Target, an EF-hand domain-containing protein from Planctomycetia (possibly one domain of it): MTTLAAPTTWVESIGALRLPSRSDRRLRELMDRNNEGRLSPDEREELESLVELSESMSLVRAEALRLLGRSPQ

Starting antibody Fv: VH: EVQLVESGGGLVQPGGSLRLSCAASGFTFDSYYMHWVRQAPGKGLEWLGEIDTEDGSTDYADSVKGRFTISADTSKNTAYLQMNSLRAEDTAVYYCARNNGEFPLRYFAYWGQGTLVTVSS VL: DIQMTQSPSSLSASVGDRVTITCRASQDVDSLLAWYQQKPGKAPKLLIYSPGILASGVPSRFSGSGSGTDFTLTISSLQPEDFATYYCQQYISLPLTFGQGTKVEIK

A model of the two together, with the target as the first chain:
């Protein structure tokens, strides 16, 4: 069991992590193509990679926000 | 190509034990978490636990913690659910499932067919 | 633990109807929500994840939306093969939890 002390501002910056705007736009384009049945096999691989990255960031962000909202005083 | 096959279900008396197997193929077994999910007759889905097949670490739902043990044998590409101190409410179809992608995102595109466990005197 | 509550528990509908199922989480699950379809005697089938991305092979009449605590699954024009039970599942934290299910029946 290992924990680290971190400044609140660092945890806040993790809580603000987002995909860069070009990556986010590409993800949205691929999602739309997928849901309209227009996704090529190469685009499927790209979509899955961007989703994995985006959702991994979401998990890390969720933990940061939990710590900020649930830290004892 | 990804295939999960459960086995080992059957009829068992209350207080008994049973070991279920989940044989996996079509993917790199030690790159994924394996999960067990059950469904009592006519009821919804209940997550039971997971194992990180790389390091053997596990997590369990409170309803089975202390009674059920998840393990894996990477040389056989097989996960196991050891069920002890079985109760009637453990009667269910037991599924194994794999998380999606190599990062452990815990939704399941791949499920086995299920194996029925009946706990009855 | 994050409780997932589906509404309605069951519904009756006709082929061609638009069907909406809601899923409410007791805590913020961000976008980390999946939907499954299950037919009797079969394993659940992944329909949607993240929460608006269709899984491979899922018809475009299915759509998912929402974020945070409130999510919806919509079938734009119900087909005979869509009569099944639908489950939502959060995957933000352990224990993983499912909604209680919504059974969609023929009217």
């Amino acid at each position: 069991m290992t924990t680290l002390a971190a400044p609140t501002t660092w945890v806040e910056s993790i809580g603000a992590l987002r995909l860069p705007s070009r990556s986010d736009r590409r993800l949205r384009e691929l999602m739309d193509r997928n849901n309209e049945g227009r996704l090529s096999p190469d685009e499927r691989e790209e979509l899955e990679s961007l989703v994995e990255l985006s959702e991994s960031m979401s998990l890390v962000r969720a933990e940061a926000l939990r710590l900020l909202g649930r830290s004892p005083q | 190509e990804v295939q999960l096959v459960e086995s080992g279900g059957g009829l068992v008396q209350p207080g008994g034990s049973l070991r279920l197997s989940c044989a996996a193929s079509g993917f790199t077994f030690d790159s994924y978490y394996m999960h067990w999910v059950r469904q009592a007759p006519g009821k919804g889905l209940e997550w039971l636990g997971e194992i990180d097949t790389e390091d053997g670490s596990t997590d369990y739902a409170d309803s089975v913690k202390g009674r059920f043990t998840i393990s894996a044998d990477t040389s056989k590409n097989t996960a196991y659910l050891q069920m002890n101190s079985l109760r009637a409410e453990d009667t269910a179809v037991y599924y194994c499932a794999r998380n999606n992608g190599e990062f452990p995102l815990r939704y399941f595109a791949y499920w086995g067919q299920g194996t029925l466990v009946t706990v009855s005197s | 633990d994050i409780q997932m509550t589906q509404s309605p528990s069951s519904l009756s509908a006709s082929v061609g109807d638009r069907v909406t199922i809601t899923c409410r989480a007791s805590q913020d699950v961000d976008s980390l929500l999946a939907w499954y379809q299950q037919k009797p005697g079969k394993a659940p089938k992944l329909l949607i994840y993240s929460p608006g991305i269709l899984a491979s092979g899922v018809p475009s009449r299915f759509s998912g939306s929402g974020s945070g605590t409130d999510f919806t699954l919509t079938i734009s024009s119900l087909q005979p093969e869509d009569f099944a039970t639908y489950y939502c599942q959060q995957y933000i934290s352990l224990p993983l939890t499912f909604g209680q299910g919504t059974k969609v029946e023929i009217k």

The site is mostly helical, running from Leu27 to Asn35 and from Leu47 to Ala62, with Ser71 and Pro72 in a loop. It mixes hydrophobic residues (Met31, Val51, Leu59) with charged ones (Glu52, Glu55, Arg61). Target residues carry no prefix, while H: and L: mark the binder's heavy and light chains, each numbered sequentially. Every structure and every effect on binding here comes from computation, not experiment. Each step mutates the running best, initially the starting design.

Q: Is the binder worse than the starting design after H:Leu105 to Ile and L:Ser50 to His?

A: No, it is predicted to bind better, and both mutations are carried forward. In CDR-H3, H:Ile105 rests against Glu52 and Glu55 as leucine did. In CDR-L2, L:His50 keeps serine's hydrogen bond to Glu55 and also lies against Glu55 and Met31. Elsewhere, L:Asp30 gains a hydrogen bond to Ser58, while the H:Phe103 backbone loses one to Glu52. A ring that both bonds and fills space may explain the gain, though neither mutation is tested alone.

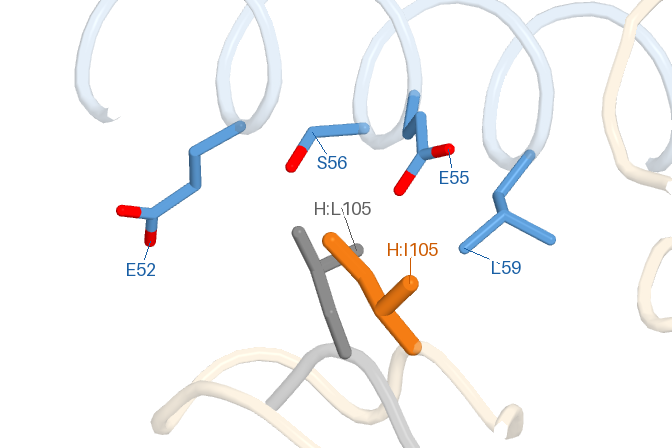
H:Leu105 to Ile beside Glu52, Glu55, Ser56 and Leu59, with the old side chain gray, the new one orange and target residues blue. Here and below, any dashes link polar atoms that lie close in one sampled model; a bond that most other predictions lack is treated as absent in the text.

Q: Do L:His50 to Lys and L:Ile92 to Val weaken or strengthen binding?

A: They weaken predicted binding and are dropped. L:Lys50 still lies along Glu55, but hydrogen-bonds to Ser54 instead and leaves Met31. In CDR-L3, the shorter L:Val92 only grazes Leu59 and Ala62, where isoleucine sat firmly against Ala62. H:Tyr107 gains a hydrogen bond to Glu55, and L:Asp30 loses its bond to Ser58. Looser packing at either mutated position could be responsible.

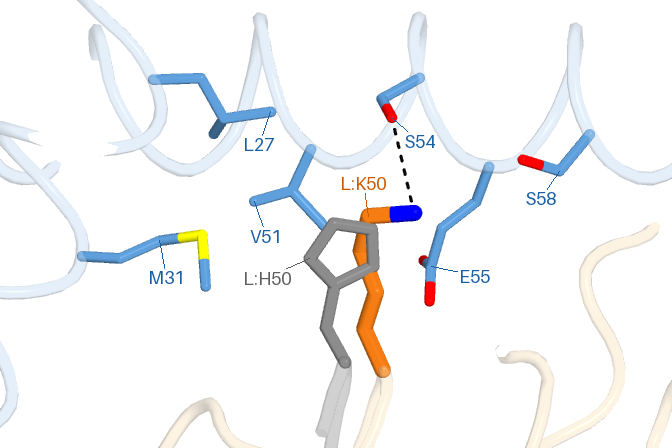
L:His50 to Lys among Met31, Ser54 and Glu55.

Q: Would a variant with L:Leu32 to Ser and L:Ile92 to Met bind less well than the running best?

A: Yes, far less well in the prediction, so it is discarded. L:Leu32 in CDR-L1 covers Glu55, Ser58 and Leu59, whereas small, polar serine just brushes Ser58. L:His50 also loses Met31, and L:Ile53 loses Val51. Since L:Met92 preserves the contact with Ala62, the missing leucine is the likelier cause.

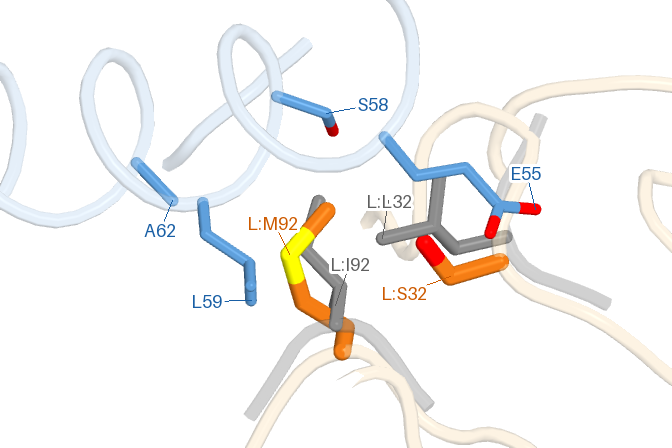
L:Leu32 to Ser and L:Ile92 to Met beside Glu55, Ser58, Leu59 and Ala62.

Q: How would you characterise the outcome of L:Asp30 to Thr and L:His50 to Asn?

A: Predicted binding is severely impaired, and the running best stands. The variant cannot be placed reliably on the target, so its contacts are unknown. In CDR-L1, L:Asp30 had a salt bridge with Arg61 and a hydrogen bond to Ser58. Threonine has no charge for that bridge, and asparagine lacks the ring that lay against Met31 and Glu55. Either loss may matter.

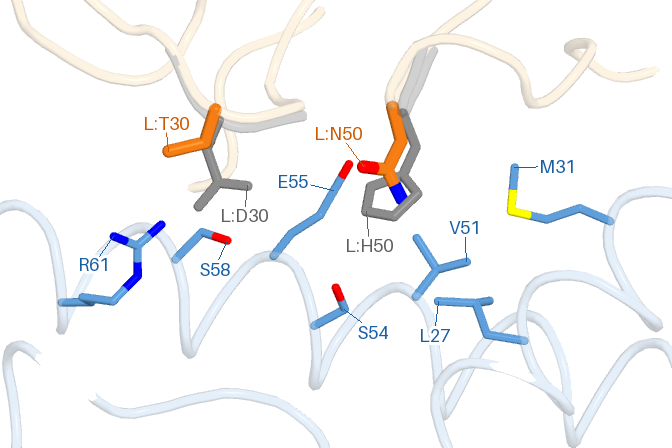
L:Asp30 to Thr and L:His50 to Asn, laid onto the earlier design's pose, near Met31, Glu55, Ser58 and Arg61.

Q: How does a variant with H:Tyr107 to Gly and L:Leu54 to Asp bind compared with the running best?

A: It is modelled to bind more weakly and is set aside. In CDR-L2, L:Leu54 hydrogen-bonds through its backbone to Asn34 and Asn35 and leans on Asn35, while aspartate hardly reaches either. Backbone bonds may therefore depend on the side chain that seats the loop. In CDR-H3, glycine gives up tyrosine's faint touch on Glu55, and nearby H:Ile105 loses Glu52, so both chains could contribute.

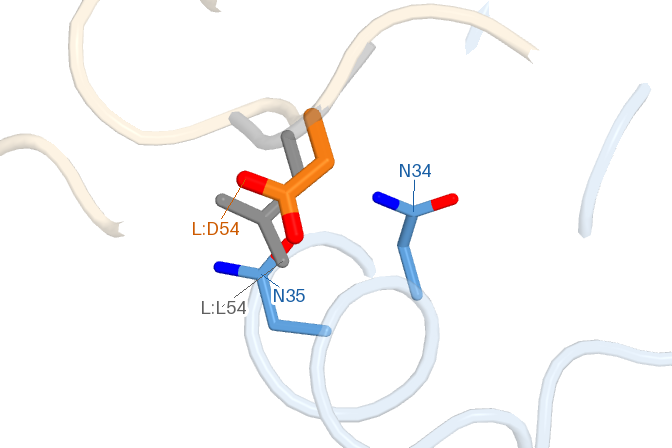
L:Leu54 to Asp beside Asn34 and Asn35.

Q: Does the L:Pro51 to Tyr variant bind less or more avidly than the running best?

A: More avidly, by prediction, and it becomes the running best. This CDR-L2 proline had no lasting contact with the target, but tyrosine reaches Met31. Aromatic rings pair well with methionine's flexible, sulfur-bearing side chain, which plausibly accounts for the gain. L:Ile92 also settles against Ser58 and Leu59.

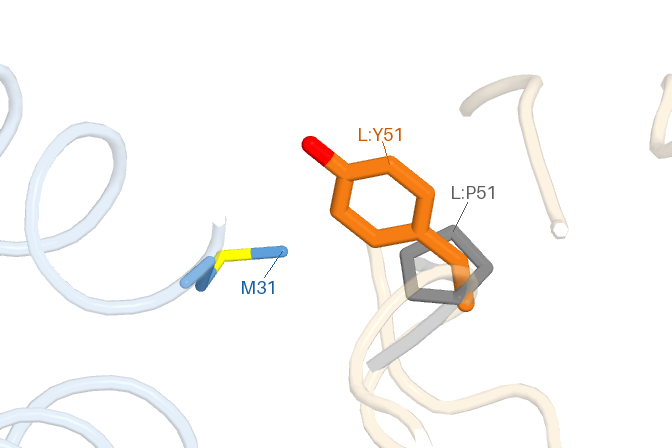
L:Pro51 to Tyr next to Met31.

Q: Is the binder worse after L:Leu32 to Ala?

A: Yes, it is predicted to bind worse, and leucine stays. Alanine keeps none of leucine's contacts with Glu55, Ser58 and Leu59. This lone mutation shows that L:Leu32 matters in its own right. Alanine is nonpolar too, so what is missing is probably the bulk needed to reach the helix.

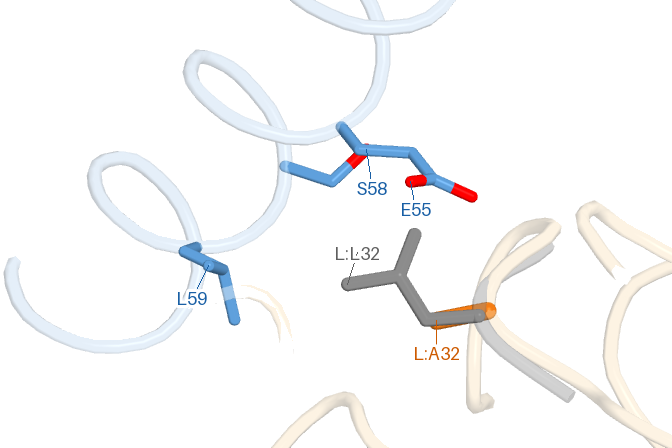
L:Leu32 to Ala facing Glu55, Ser58 and Leu59.

Q: Does L:Ile53 to Trp weaken or strengthen binding?

A: It greatly weakens computed binding and is not kept. In CDR-L2, isoleucine rests on Met31, and tryptophan extends to Leu27 and Val51 as well. The H:Glu102 and H:Phe103 backbones gain hydrogen bonds to Glu52, and H:Ile105 meets Leu59. However, L:Asp30 loses its hold on Ser58, and L:Leu32 leaves Glu55. The large ring may shift the whole binder, trading well-fitted contacts for poorer ones.

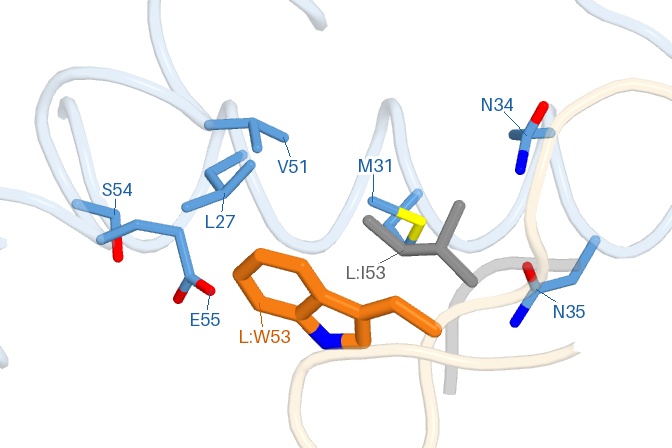
L:Ile53 to Trp among Leu27, Met31 and Val51.

Q: Would a variant with H:Tyr107 to Phe and L:Tyr91 to Trp bind less well than the running best?

A: Yes, it is expected to bind less well, and it is dropped. H:Phe107 skims Glu55 just as tyrosine did. In CDR-L3, L:Trp91 lies against Glu55 and Leu59 but lacks tyrosine's hydrogen bond to Glu55, and L:Ile92 loses Leu59. Removing a hydroxyl partner from that carboxylate is a plausible cost, though the two mutations are not separated.

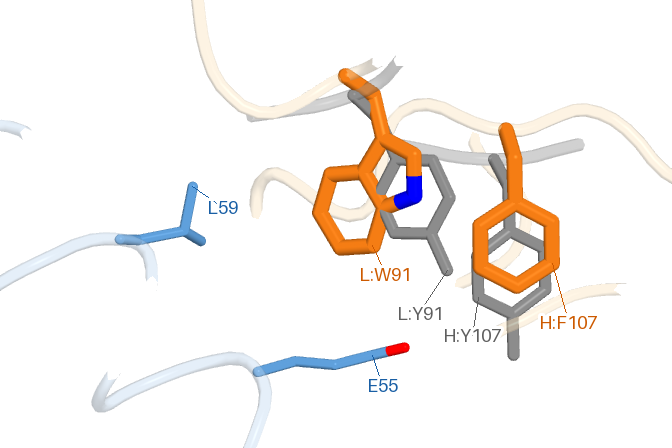
H:Tyr107 to Phe and L:Tyr91 to Trp around Glu55 and Leu59.

Q: What is the binding outcome of L:Asp30 to Thr and L:Ile53 to Val?

A: Predicted binding is sharply impaired, and neither is kept. No trustworthy arrangement of the complex emerges. Threonine again removes the charge that paired with Arg61, while valine shortens the side chain that met Met31. Both variants carrying L:Thr30 fare this way, which points toward the aspartate, but each has a second mutation.

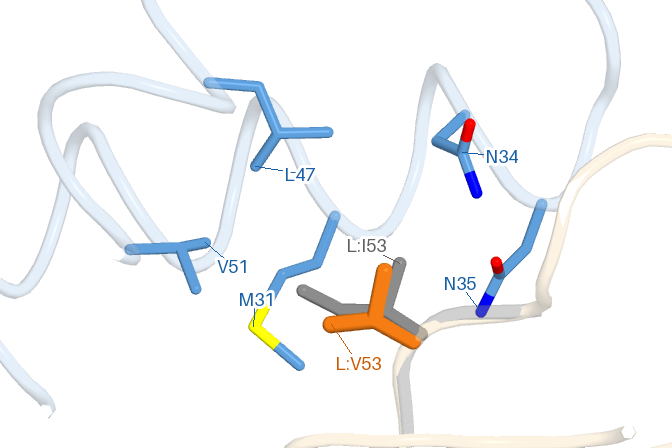
L:Ile53 to Val, laid onto the earlier design's pose, near Met31, Leu47 and Val51.

Q: How does a variant with L:Leu32 to Val and L:Tyr49 to Asn compare with the running best?

A: It is predicted to bind much more weakly and is discarded. Its position on the target is too uncertain for contacts to be read. Valine may fall short of Glu55, Ser58 and Leu59, as serine and alanine did. The framework residue L:Tyr49 only grazed Val51, although its ring could help support neighbouring loops.

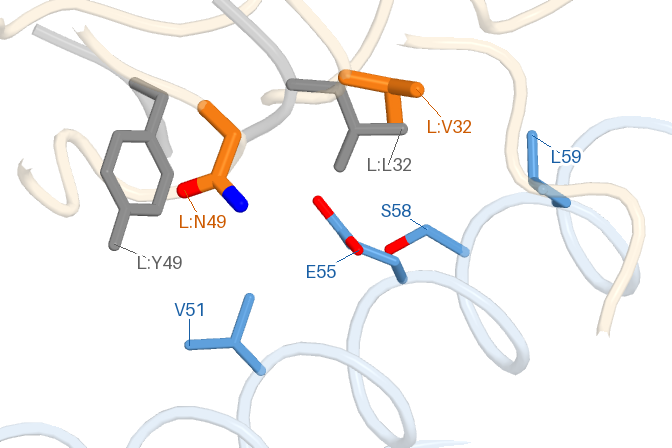
L:Leu32 to Val and L:Tyr49 to Asn near Val51, Glu55, Ser58 and Leu59.

Q: Does a variant with H:Phe103 to Tyr and H:Tyr107 to Arg bind less or more avidly?

A: More avidly in the model, and both CDR-H3 mutations are carried forward. H:Arg107 turns a marginal contact with Glu55 into a salt bridge, which tyrosine, phenylalanine and glycine cannot form. H:Tyr103 stays against Ser56 but gives up phenylalanine's contact with Leu59. The charge pair is the more apparent explanation, though it is not tested alone.

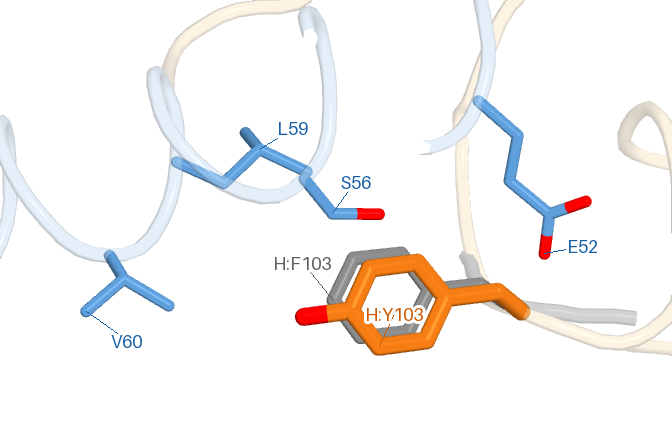
H:Phe103 to Tyr beside Glu52, Ser56, Leu59 and Val60.

Q: Is the binder worse after H:Ser31 to Asp?

A: No, it is predicted to bind about the same, so the running best is unchanged. Neither residue at this CDR-H1 position makes lasting contact with the target, and the added charge presumably has nothing to act on.

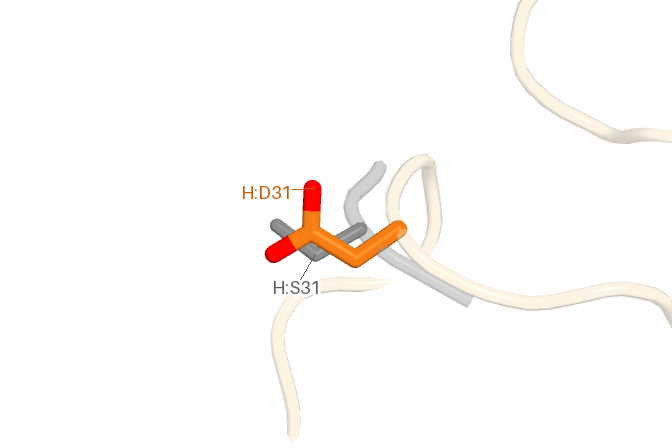
H:Ser31 to Asp, with no target residue close enough to be drawn.

Q: Do L:Tyr49 to Ile and L:Leu54 to Gly weaken or strengthen binding?

A: They weaken modelled binding and are left behind. L:Ile49 remains peripheral, brushing Val51 and Glu55. L:Gly54 keeps the backbone hydrogen bond to Asn34 but loses both the bond and the packing with Asn35. L:His50 moves from Met31 to Ser54, L:Asp30 leaves Ser58, and H:Asn100 gains a hydrogen bond to Glu52. As with aspartate, replacing the leucine may unsettle CDR-L2.

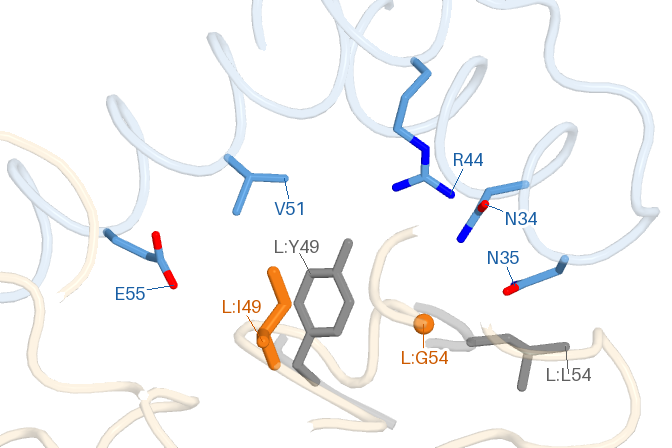
L:Tyr49 to Ile and L:Leu54 to Gly near Asn34, Asn35, Val51 and Glu55.

Q: Would the L:Ser93 to Ile variant bind less well than the running best?

A: No, it is expected to bind about as well, and it is not adopted. In CDR-L3, serine had no steady contact, and isoleucine only just reaches Ala62. L:Asp28 newly meets Pro72 and Gln73, but these contacts at the target's tail seem to add little.

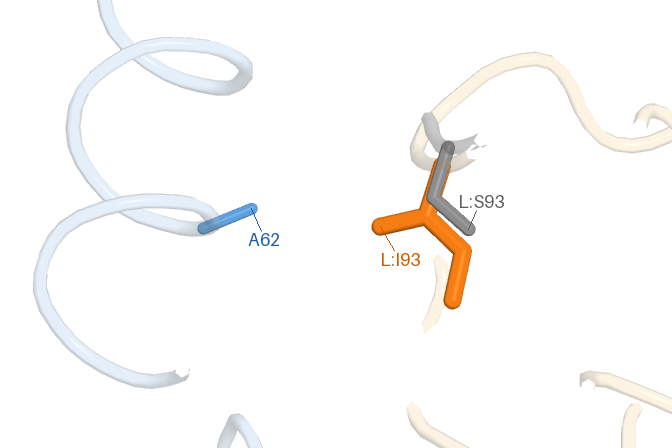
L:Ser93 to Ile near Ala62.

Q: Which design is best overall?

A: The one carrying H:Phe103 to Tyr, H:Leu105 to Ile, H:Tyr107 to Arg, L:Ser50 to His and L:Pro51 to Tyr. It is predicted to bind far better than the start, with a confidently modelled interface.

Final design: VH: EVQLVESGGGLVQPGGSLRLSCAASGFTFDSYYMHWVRQAPGKGLEWLGEIDTEDGSTDYADSVKGRFTISADTSKNTAYLQMNSLRAEDTAVYYCARNNGEYPIRRFAYWGQGTLVTVSS VL: DIQMTQSPSSLSASVGDRVTITCRASQDVDSLLAWYQQKPGKAPKLLIYHYGILASGVPSRFSGSGSGTDFTLTISSLQPEDFATYYCQQYISLPLTFGQGTKVEIK

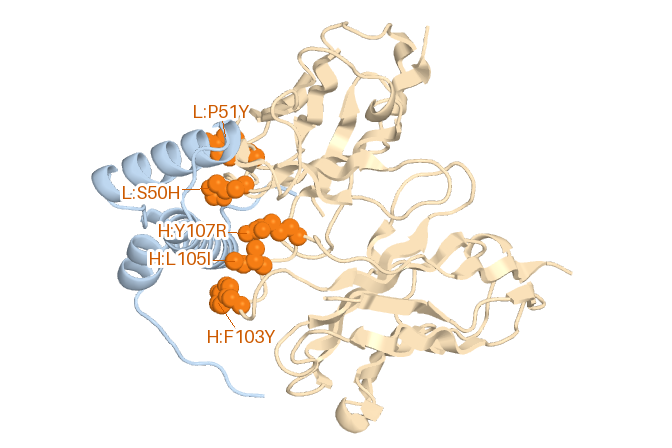
The whole final complex, with the target pale blue, the binder pale orange and side chains that differ from the start as orange spheres.

Q: What does this target want from a binder?

A: The predictions favor surrounding Glu55 with complementary partners: hydrogen bonds from L:His50 and L:Tyr91, a positive charge from H:Arg107, and nonpolar cover from L:Leu32 and H:Ile105. Met31 suits rings at L:50 and L:51, alongside a medium-sized aliphatic residue, L:Ile53. Further along the site, they favor acidic L:Asp30 for Arg61 and Ser58, L:Ile92 against Ser58, Leu59 and Ala62, and an aromatic residue at H:103 over Ser56. L:Leu54 appears to hold its backbone against Asn34 and Asn35.

The clearest things to avoid, each shown by a single mutation, are shrinking L:Leu32 and putting tryptophan at L:53. Paired mutations also argue, less directly, against removing the charge of L:Asp30 or replacing L:Tyr49, L:His50, L:Leu54 or L:Tyr91. The mutations tried at the outlying H:31 and L:93 make little difference to predicted binding.